# Antibody Fv variants against ribosomal protein bS16

The target is small ribosomal subunit protein bS16 from Bdellovibrionota: MLTVRLSRGGRKNDPVYTIVVTDSRKSRDGGFLEKLGQYNPHDATSLKNVKVDRLKALVASGATLSDTVRTLLSNQKIAL

The starting Fv, with heavy (H:) and light (L:) chains each numbered sequentially: VH: QVQLVQSGAEVKKPGASVKVSCKASGYPLTKFAINWMRQAPGQGLEWMGWIIPLLGETKYADKFQGRVTFTLDTSISTAYMELSRLRSDDTAVYYCARKMEPASPLLYWGQGTLVTVSS VL: DVVMTQSPLSLPVTLGQPASISCRSSQSLVDSKGNNLLHWYLQKPGQSPQLLIYKASDRFSGVPDRFSGSGSGTDFTLKISRVEAEDVGVYYCMQSLKSTYTFGQGTKLEIK

This is the structural model for those sequences.
Amino acid sequence: MLTVRLSRGGRKNDPVYTIVVTDSRKSRDGGFLEKLGQYNPHDATSLKNVKVDRLKALVASGATLSDTVRTLLSNQKIAL
Amino acid sequence: QVQLVQSGAEVKKPGASVKVSCKASGYPLTKFAINWMRQAPGQGLEWMGWIIPLLGETKYADKFQGRVTFTLDTSISTAYMELSRLRSDDTAVYYCARKMEPASPLLYWGQGTLVTVSS
Amino acid sequence: DVVMTQSPLSLPVTLGQPASISCRSSQSLVDSKGNNLLHWYLQKPGQSPQLLIYKASDRFSGVPDRFSGSGSGTDFTLKISRVEAEDVGVYYCMQSLKSTYTFGQGTKLEIK
Repeated sequence: MLTVRLSRGGRKNDPVYTIVVTDSRKSRDGGFLEKLGQYNPHDATSLKNVKVDRLKALVASGATLSDTVRTLLSNQKIAL
Repeated sequence: QVQLVQSGAEVKKPGASVKVSCKASGYPLTKFAINWMRQAPGQGLEWMGWIIPLLGETKYADKFQGRVTFTLDTSISTAYMELSRLRSDDTAVYYCARKMEPASPLLYWGQGTLVTVSS
Repeated sequence: DVVMTQSPLSLPVTLGQPASISCRSSQSLVDSKGNNLLHWYLQKPGQSPQLLIYKASDRFSGVPDRFSGSGSGTDFTLKISRVEAEDVGVYYCMQSLKSTYTFGQGTKLEIK
């Protein structure tokens, strides 16, 4: 099952989160299929490079959004 | 309109704990980080840390690491700051504040909560 | 942590005269997009701090144009072209470049 979630990256004291799609049968820490955007809550513009059309396609094909991603997109007024 | 309303003043003895609330209205609490500051009488502003409500992630200033805890109750749009093992030099006004985009200045501040620690 | 140093710490000013406050940081406050993440606040007596200037030079909505900010990198200045009685209070600079926010010590502006 494909799941869209946040993946924590960046430096230890300056994390950056990436919106990724993963297969739920793989490790959450390393096994993502593609990057769909960036979220840095401390940056001047917190949400960047969101691939909205790709996200729509993934959801239409049966991918699920994690609660965190669903809330993030809703807070940023991005409709899928 | 965005508003942060804090709980009322508290008087505590040394060694006790205090829990200050910060209720957000006018926006979804999960949208922005909540920062906590304090200000001792006659002194400057001191940053204590932040919580990212969306992620539940916290950062504490080194001075407070191990004594401060930030928590949330998103069902009532409220953030909390708990400071333990209080000392007399913890007497201060405690503030919550929310950043704005862009550039992340602290735009919206609570009214402040006086915590007095006296023996 | 980024150390923020303000000067002067006490600033008595005659009504109608200019005032200038300096803020220096221990490291550059320029982000990857070239913005200076340095902000200025006024805390009037008995009140919470209020935002005056963000990104070193951008005036927040409703702030009178007699307030201006300048500087870049590590050296920043807040200027008040003509001080009014309502400008009394403590001025703080703050940096938001690092995830550990830090404030200057404050500059107390008083009418003499």

Every structure and binding outcome here is predicted by computation, and none is measured.

## CDR-H2 and CDR-H1

What does H:L54V do in CDR-H2?

Result: The candidate is predicted to bind worse than the starting design, which remains the reference (the best design so far). Valine shortens the hydrophobic side chain, but neither version docks reliably, so contacts cannot explain the difference.

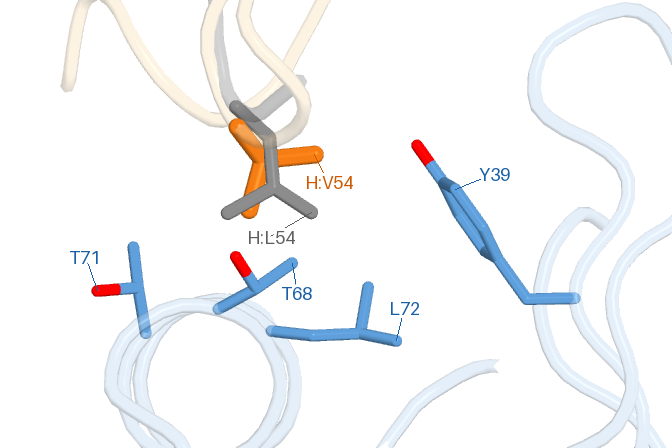
H:L54V near target Y39, T68, T71 and L72, with the old side chain gray, the new one orange and target residues blue. These views use one predicted model apiece and draw its polar contacts as dashes; some don't hold up in repeat predictions, and the text doesn't count them.

How does the neighbouring swap H:L55Y fare?

Result: It is predicted to be deleterious. Tyrosine adds aromatic bulk, but the placement of the Fv is still uncertain, and so is the cause.

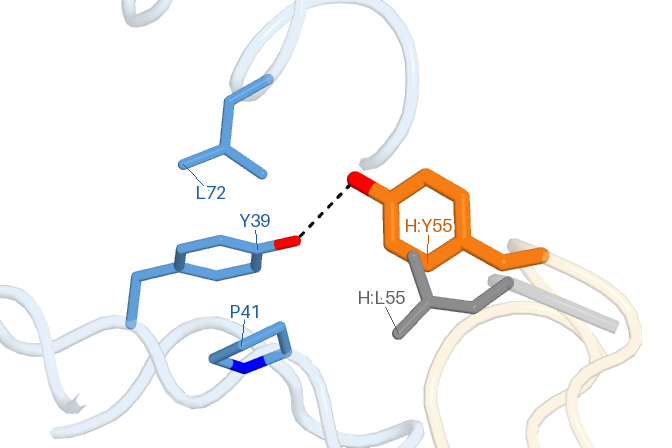
H:L55Y near target Y39, P41 and L72, with the old binder laid onto the new pose.

What happens with H:A33P in CDR-H1?

Result: This candidate is predicted to bind far better and becomes the reference. The Fv now takes up a well-defined position, with H:P33 against target P41 and H42. The proline ring probably supplies packing surface that alanine's lone methyl lacks.

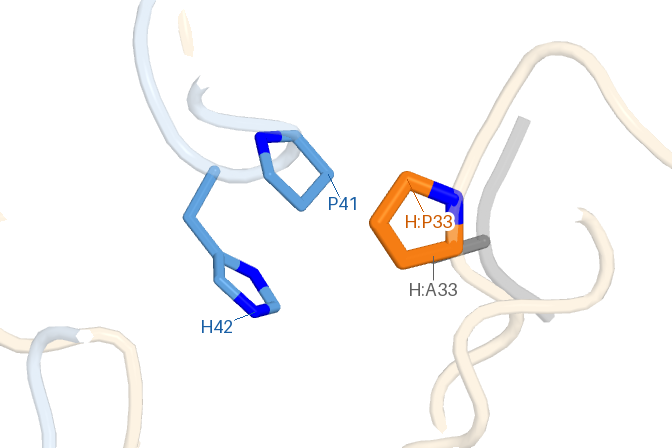
H:A33P beside target P41 and H42.

What is the effect of H:T30A in the same loop?

Result: The swap is predicted to be deleterious. H:T30 rests against target T71 and hydrogen-bonds to N75 through both side chain and backbone, while alanine only grazes these helix residues. Threonine likely suits the spot by offering both a methyl and a hydroxyl. Elsewhere, L:K98 comes near the similarly charged target R11.

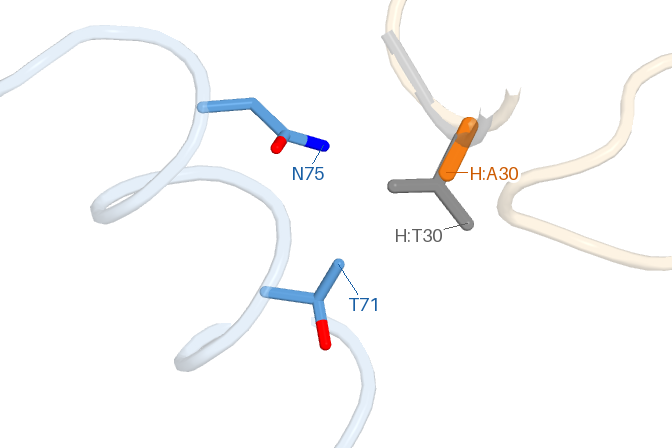
H:T30A beside target T71 and N75.

How do H:E57L and H:K59E act together in CDR-H2?

Result: The pair is predicted to be strongly deleterious. In the reference, H:E57 forms a salt bridge with target R8 and a hydrogen bond to Y17, and H:K59 hydrogen-bonds to target N13. The candidate has no dependable binding mode. Removing the acid beside the arginine is a plausible cause, but the charge reversal at H:59 may also contribute.

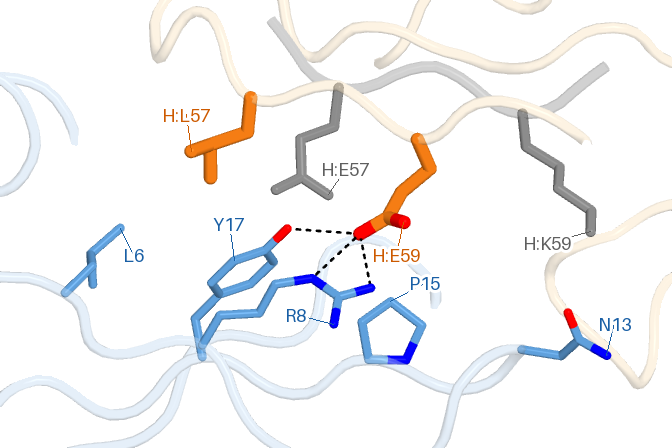
H:E57L and H:K59E among target L6, R8, N13, P15 and Y17.

## The heavy-chain loops and CDR-L3

What follows from H:L55V in CDR-H2 with L:Y101R in CDR-L3?

Result: The combination is predicted to be beneficial, and both swaps enter the reference. H:V55 keeps leucine's contact with target Y17. L:R101 brushes target H42, where tyrosine had no lasting contact. In addition, H:E57 now lies against target P15, and H:K99 against target H42. The loops may settle more closely, though neither swap can be credited alone.

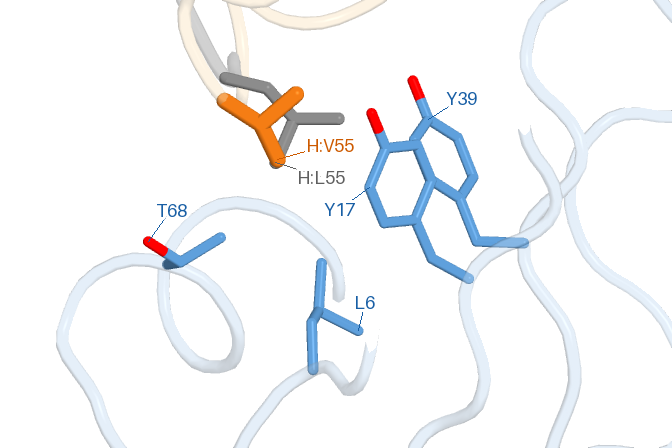
H:L55V among target L6, Y17, Y39 and T68.

What about H:L54H in CDR-H2 with H:E101P in CDR-H3?

Result: This candidate is predicted to bind far worse. H:L54 nestles among target Y39, T68, T71 and L72, and H:E101 hydrogen-bonds to the backbone and side chain of target S46. After the swaps, the Fv cannot be placed with confidence. Polar histidine may fit that largely hydrophobic patch poorly, and proline may distort CDR-H3, but this candidate does not separate the effects.

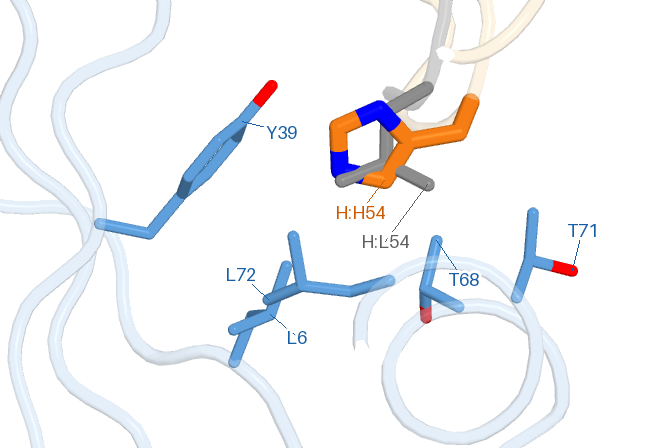
H:L54H among target L6, Y39, T68, T71 and L72.

How does H:P33V in CDR-H1 compare?

Result: It is predicted to be neutral, so proline stays. Valine covers the same target residues, P41 and H42, suggesting that compact bulk matters more than the ring itself. H:K99 trades its packing against target H42 for a hydrogen bond to the A44 backbone.

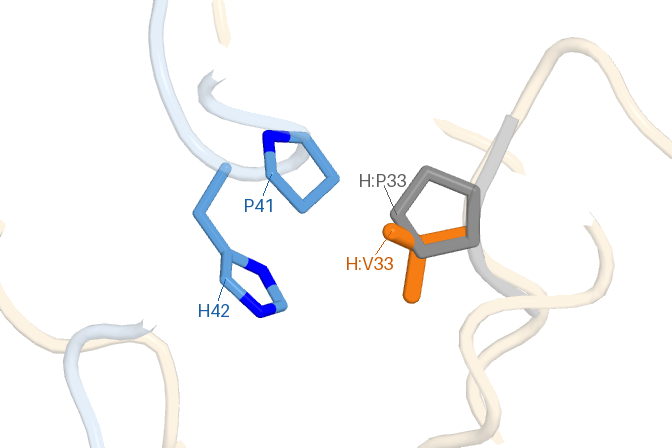
H:P33V beside target P41 and H42.

What does H:S104T do in CDR-H3?

Result: The candidate is predicted to bind better and takes over as the reference. Serine only skims target H42 and A44, whereas threonine sits against D43 and A44. Its extra methyl probably fills space along this target loop. Here too, H:K99 gives up packing against target H42 and bonds to the A44 backbone.

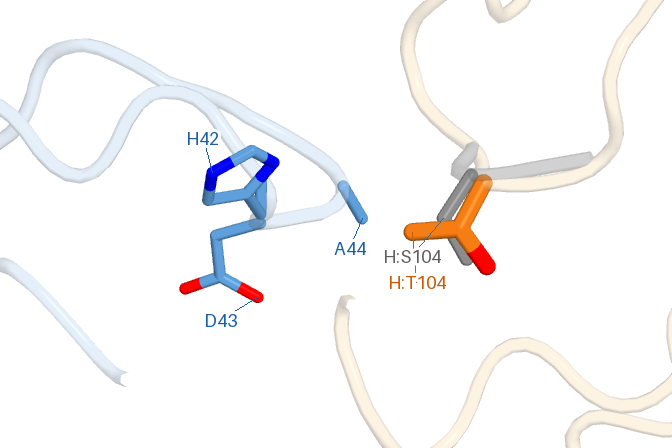
H:S104T beside target H42, D43 and A44.

What happens when H:P33A in CDR-H1 joins H:E57L in CDR-H2?

Result: Together they are predicted to be highly deleterious. H:A33 loses target P41 and scarcely reaches H42. H:L57 still meets target P15 but cannot form the R8 salt bridge or the Y17 hydrogen bond. H:T104 also loses target D43. The earlier comparison of alanine with proline suggests that H:P33A accounts for much of the drop, though its share is not isolated here.

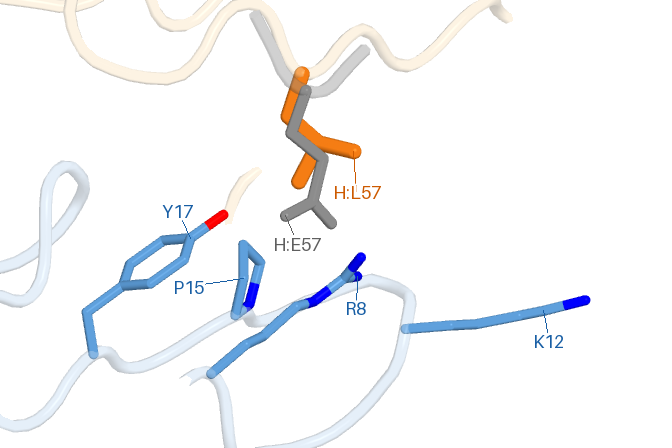
H:E57L among target R8, K12, P15 and Y17.

How does H:E57Y fare on its own?

Result: This variant is predicted to bind worse. Tyrosine lies against target R8 and P15 and hydrogen-bonds to the K12 backbone, but the R8 salt bridge and the bond to Y17 disappear. H:T104 again parts from target D43. The new contacts apparently do not make up for a negative charge beside the arginine.

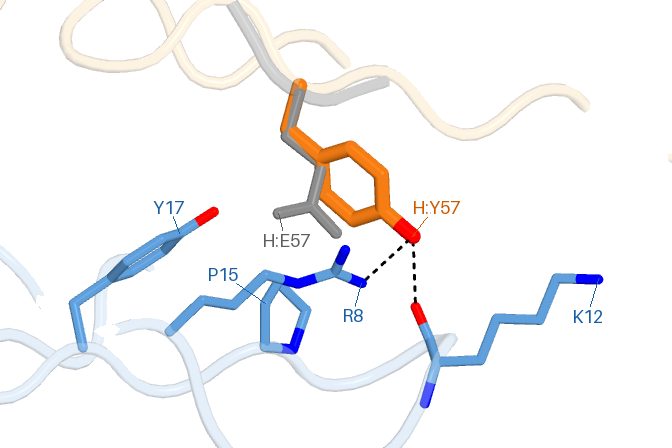
H:E57Y among target R8, K12, P15 and Y17.

## CDR-H3 and the neighbouring loops

What is the effect of H:P102V in CDR-H3?

Result: The swap is predicted to be neutral and is not kept. Proline makes only glancing contact with target A44 and T45, and valine only with A44. The hydrogen bonds from H:K99 to target A44 and from H:E101 to target S46 drop out at no evident cost.

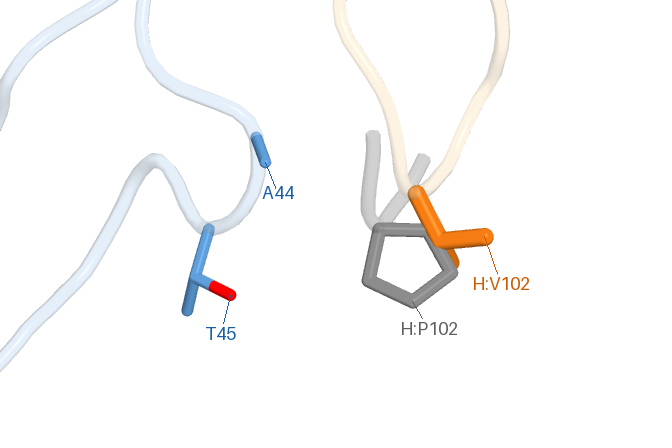
H:P102V beside target A44 and T45.

And H:P102A at the same position?

Result: It is predicted to bind about as well as the reference, which stands. Alanine just reaches target A44, and H:E101 again loses its bond to target S46. H:102 probably tolerates these side chains because none of them engages the target much.

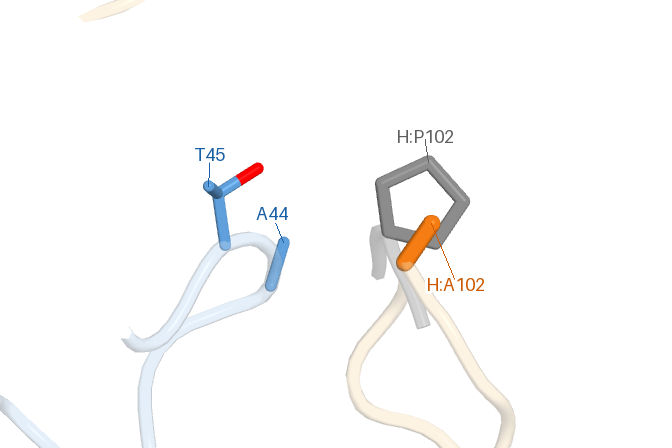
H:P102A beside target A44 and T45.

What does H:K99R do at the base of CDR-H3?

Result: The change is predicted to be neutral, and lysine remains. Lysine hydrogen-bonds to the target backbone at D43 and A44, and arginine does so at P41 and D43. Either positively charged donor seems to suit this loop's carbonyls, even though H:E101 loses its bond to target S46 and H:T104 its packing with target D43.

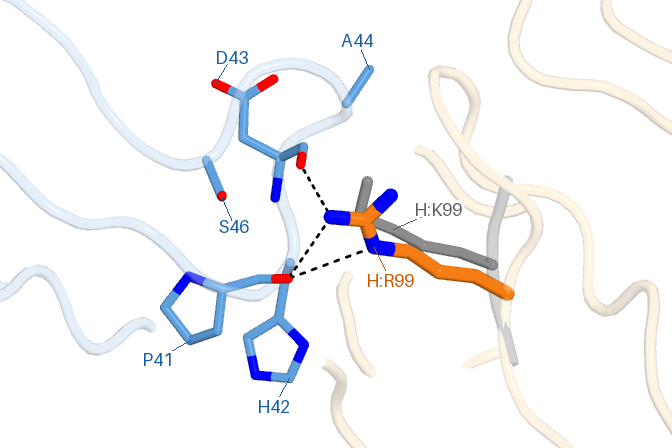
H:K99R among target P41, H42, D43, A44 and S46.

What happens with H:E101P alone?

Result: It is predicted to be deleterious. Glutamate's hydrogen bond to the target S46 backbone is gone, and proline makes no persistent contact. H:K99 also shifts a backbone bond from target A44 to P41. Since other candidates lose the S46 bond harmlessly, proline's constraint on the loop is the likelier cause.

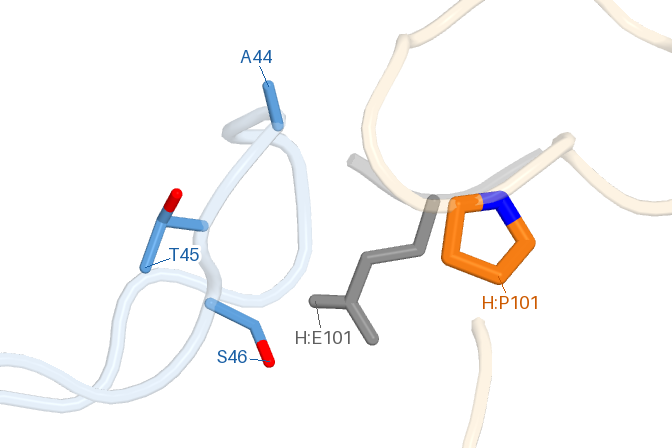
H:E101P beside target A44, T45 and S46.

Back in CDR-H1, how does H:P33S compare?

Result: Serine is predicted to be neutral, leaving the reference unchanged. A hydrogen bond to target H42 replaces proline's packing against P41 and H42, and H:A103 gains a backbone-to-backbone bond with target A44. Proline, valine and serine all engage the histidine more than alanine does, which may be what this position needs.

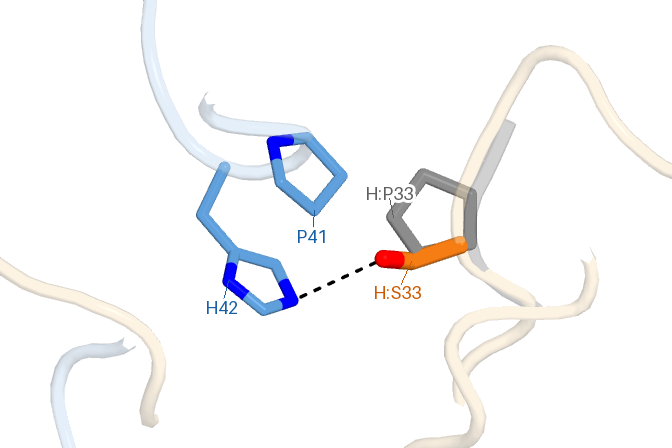
H:P33S beside target P41 and H42.

What about H:E101Q in CDR-H3?

Result: The candidate is predicted to bind much like the reference, and glutamate is retained. Glutamine loses the bond to the target S46 backbone and only brushes A44, while H:K99 loses its bond to target A44. Neither the charge nor these bonds seem essential, which supports a backbone explanation for H:E101P.

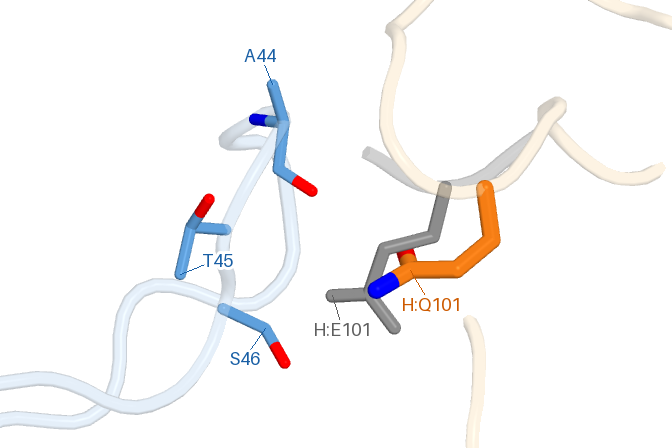
H:E101Q beside target A44, T45 and S46.

How do H:V55T in CDR-H2 and H:K99R in CDR-H3 act together?

Result: The pair is predicted to be neutral and is not carried forward. Threonine, shaped much like valine, stays against target Y17 and adds a hydrogen bond to it. H:R99 again bonds to the target backbone at P41 and D43 rather than D43 and A44. H:E101 loses its bond to target S46, and H:T104 its packing with target D43. Arginine alone is predicted to be neutral, so threonine probably changes little.

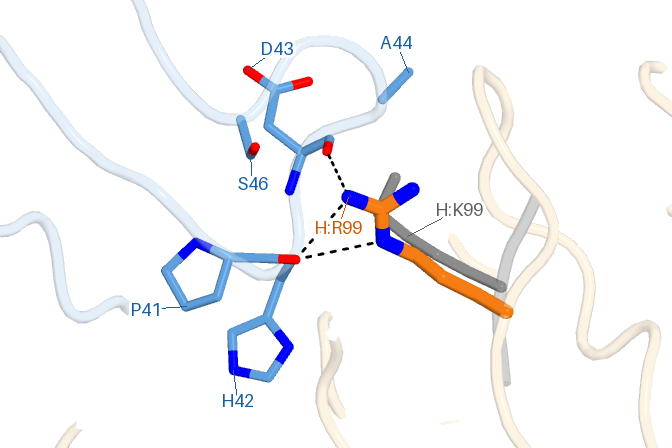
H:K99R among target P41, H42, D43, A44 and S46.

## The whole interface

The highest-ranked design carries H:A33P, H:L55V, H:S104T and L:Y101R. It has a confidently modelled interface and is predicted to bind far better than the start.

Its sequence is: VH: QVQLVQSGAEVKKPGASVKVSCKASGYPLTKFPINWMRQAPGQGLEWMGWIIPLVGETKYADKFQGRVTFTLDTSISTAYMELSRLRSDDTAVYYCARKMEPATPLLYWGQGTLVTVSS VL: DVVMTQSPLSLPVTLGQPASISCRSSQSLVDSKGNNLLHWYLQKPGQSPQLLIYKASDRFSGVPDRFSGSGSGTDFTLKISRVEAEDVGVYYCMQSLKSTRTFGQGTKLEIK

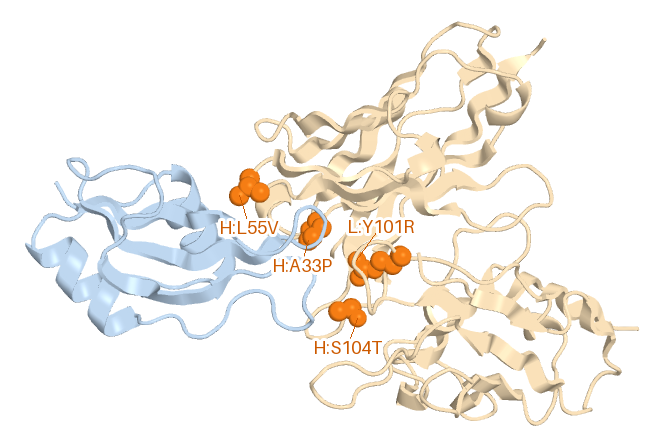
The final complex, with the target pale blue, the binder pale orange and side chains that differ from the start as orange spheres.

The predictions favor an interface carried by the heavy chain and centred on the target loop from P41 to A44. They prefer a compact side chain at H:33 that reaches target H42 (proline, valine or serine), lysine or arginine at H:99 to bond with the loop's backbone, and threonine over serine at H:104. H:W50, H:I52 and L:S99 also surround target H42, though no swap tests them.

Around this centre, they favor threonine at H:30 for target T71 and N75, leucine at H:54 for the patch around target Y39 and L72, and glutamate at H:57 for target R8 and Y17. A small branched residue, valine or threonine, suits H:55. H:K59 contacts target N13 and L:R101 lies near target H42, but neither is tested alone.

H:102 accepts proline, valine or alanine, and H:101 accepts glutamate or glutamine. The predictions disfavor alanine at H:30 or H:33, loss of the acid at H:57 and proline at H:101. With less structural support, they also argue against valine or histidine at H:54 and tyrosine at H:55.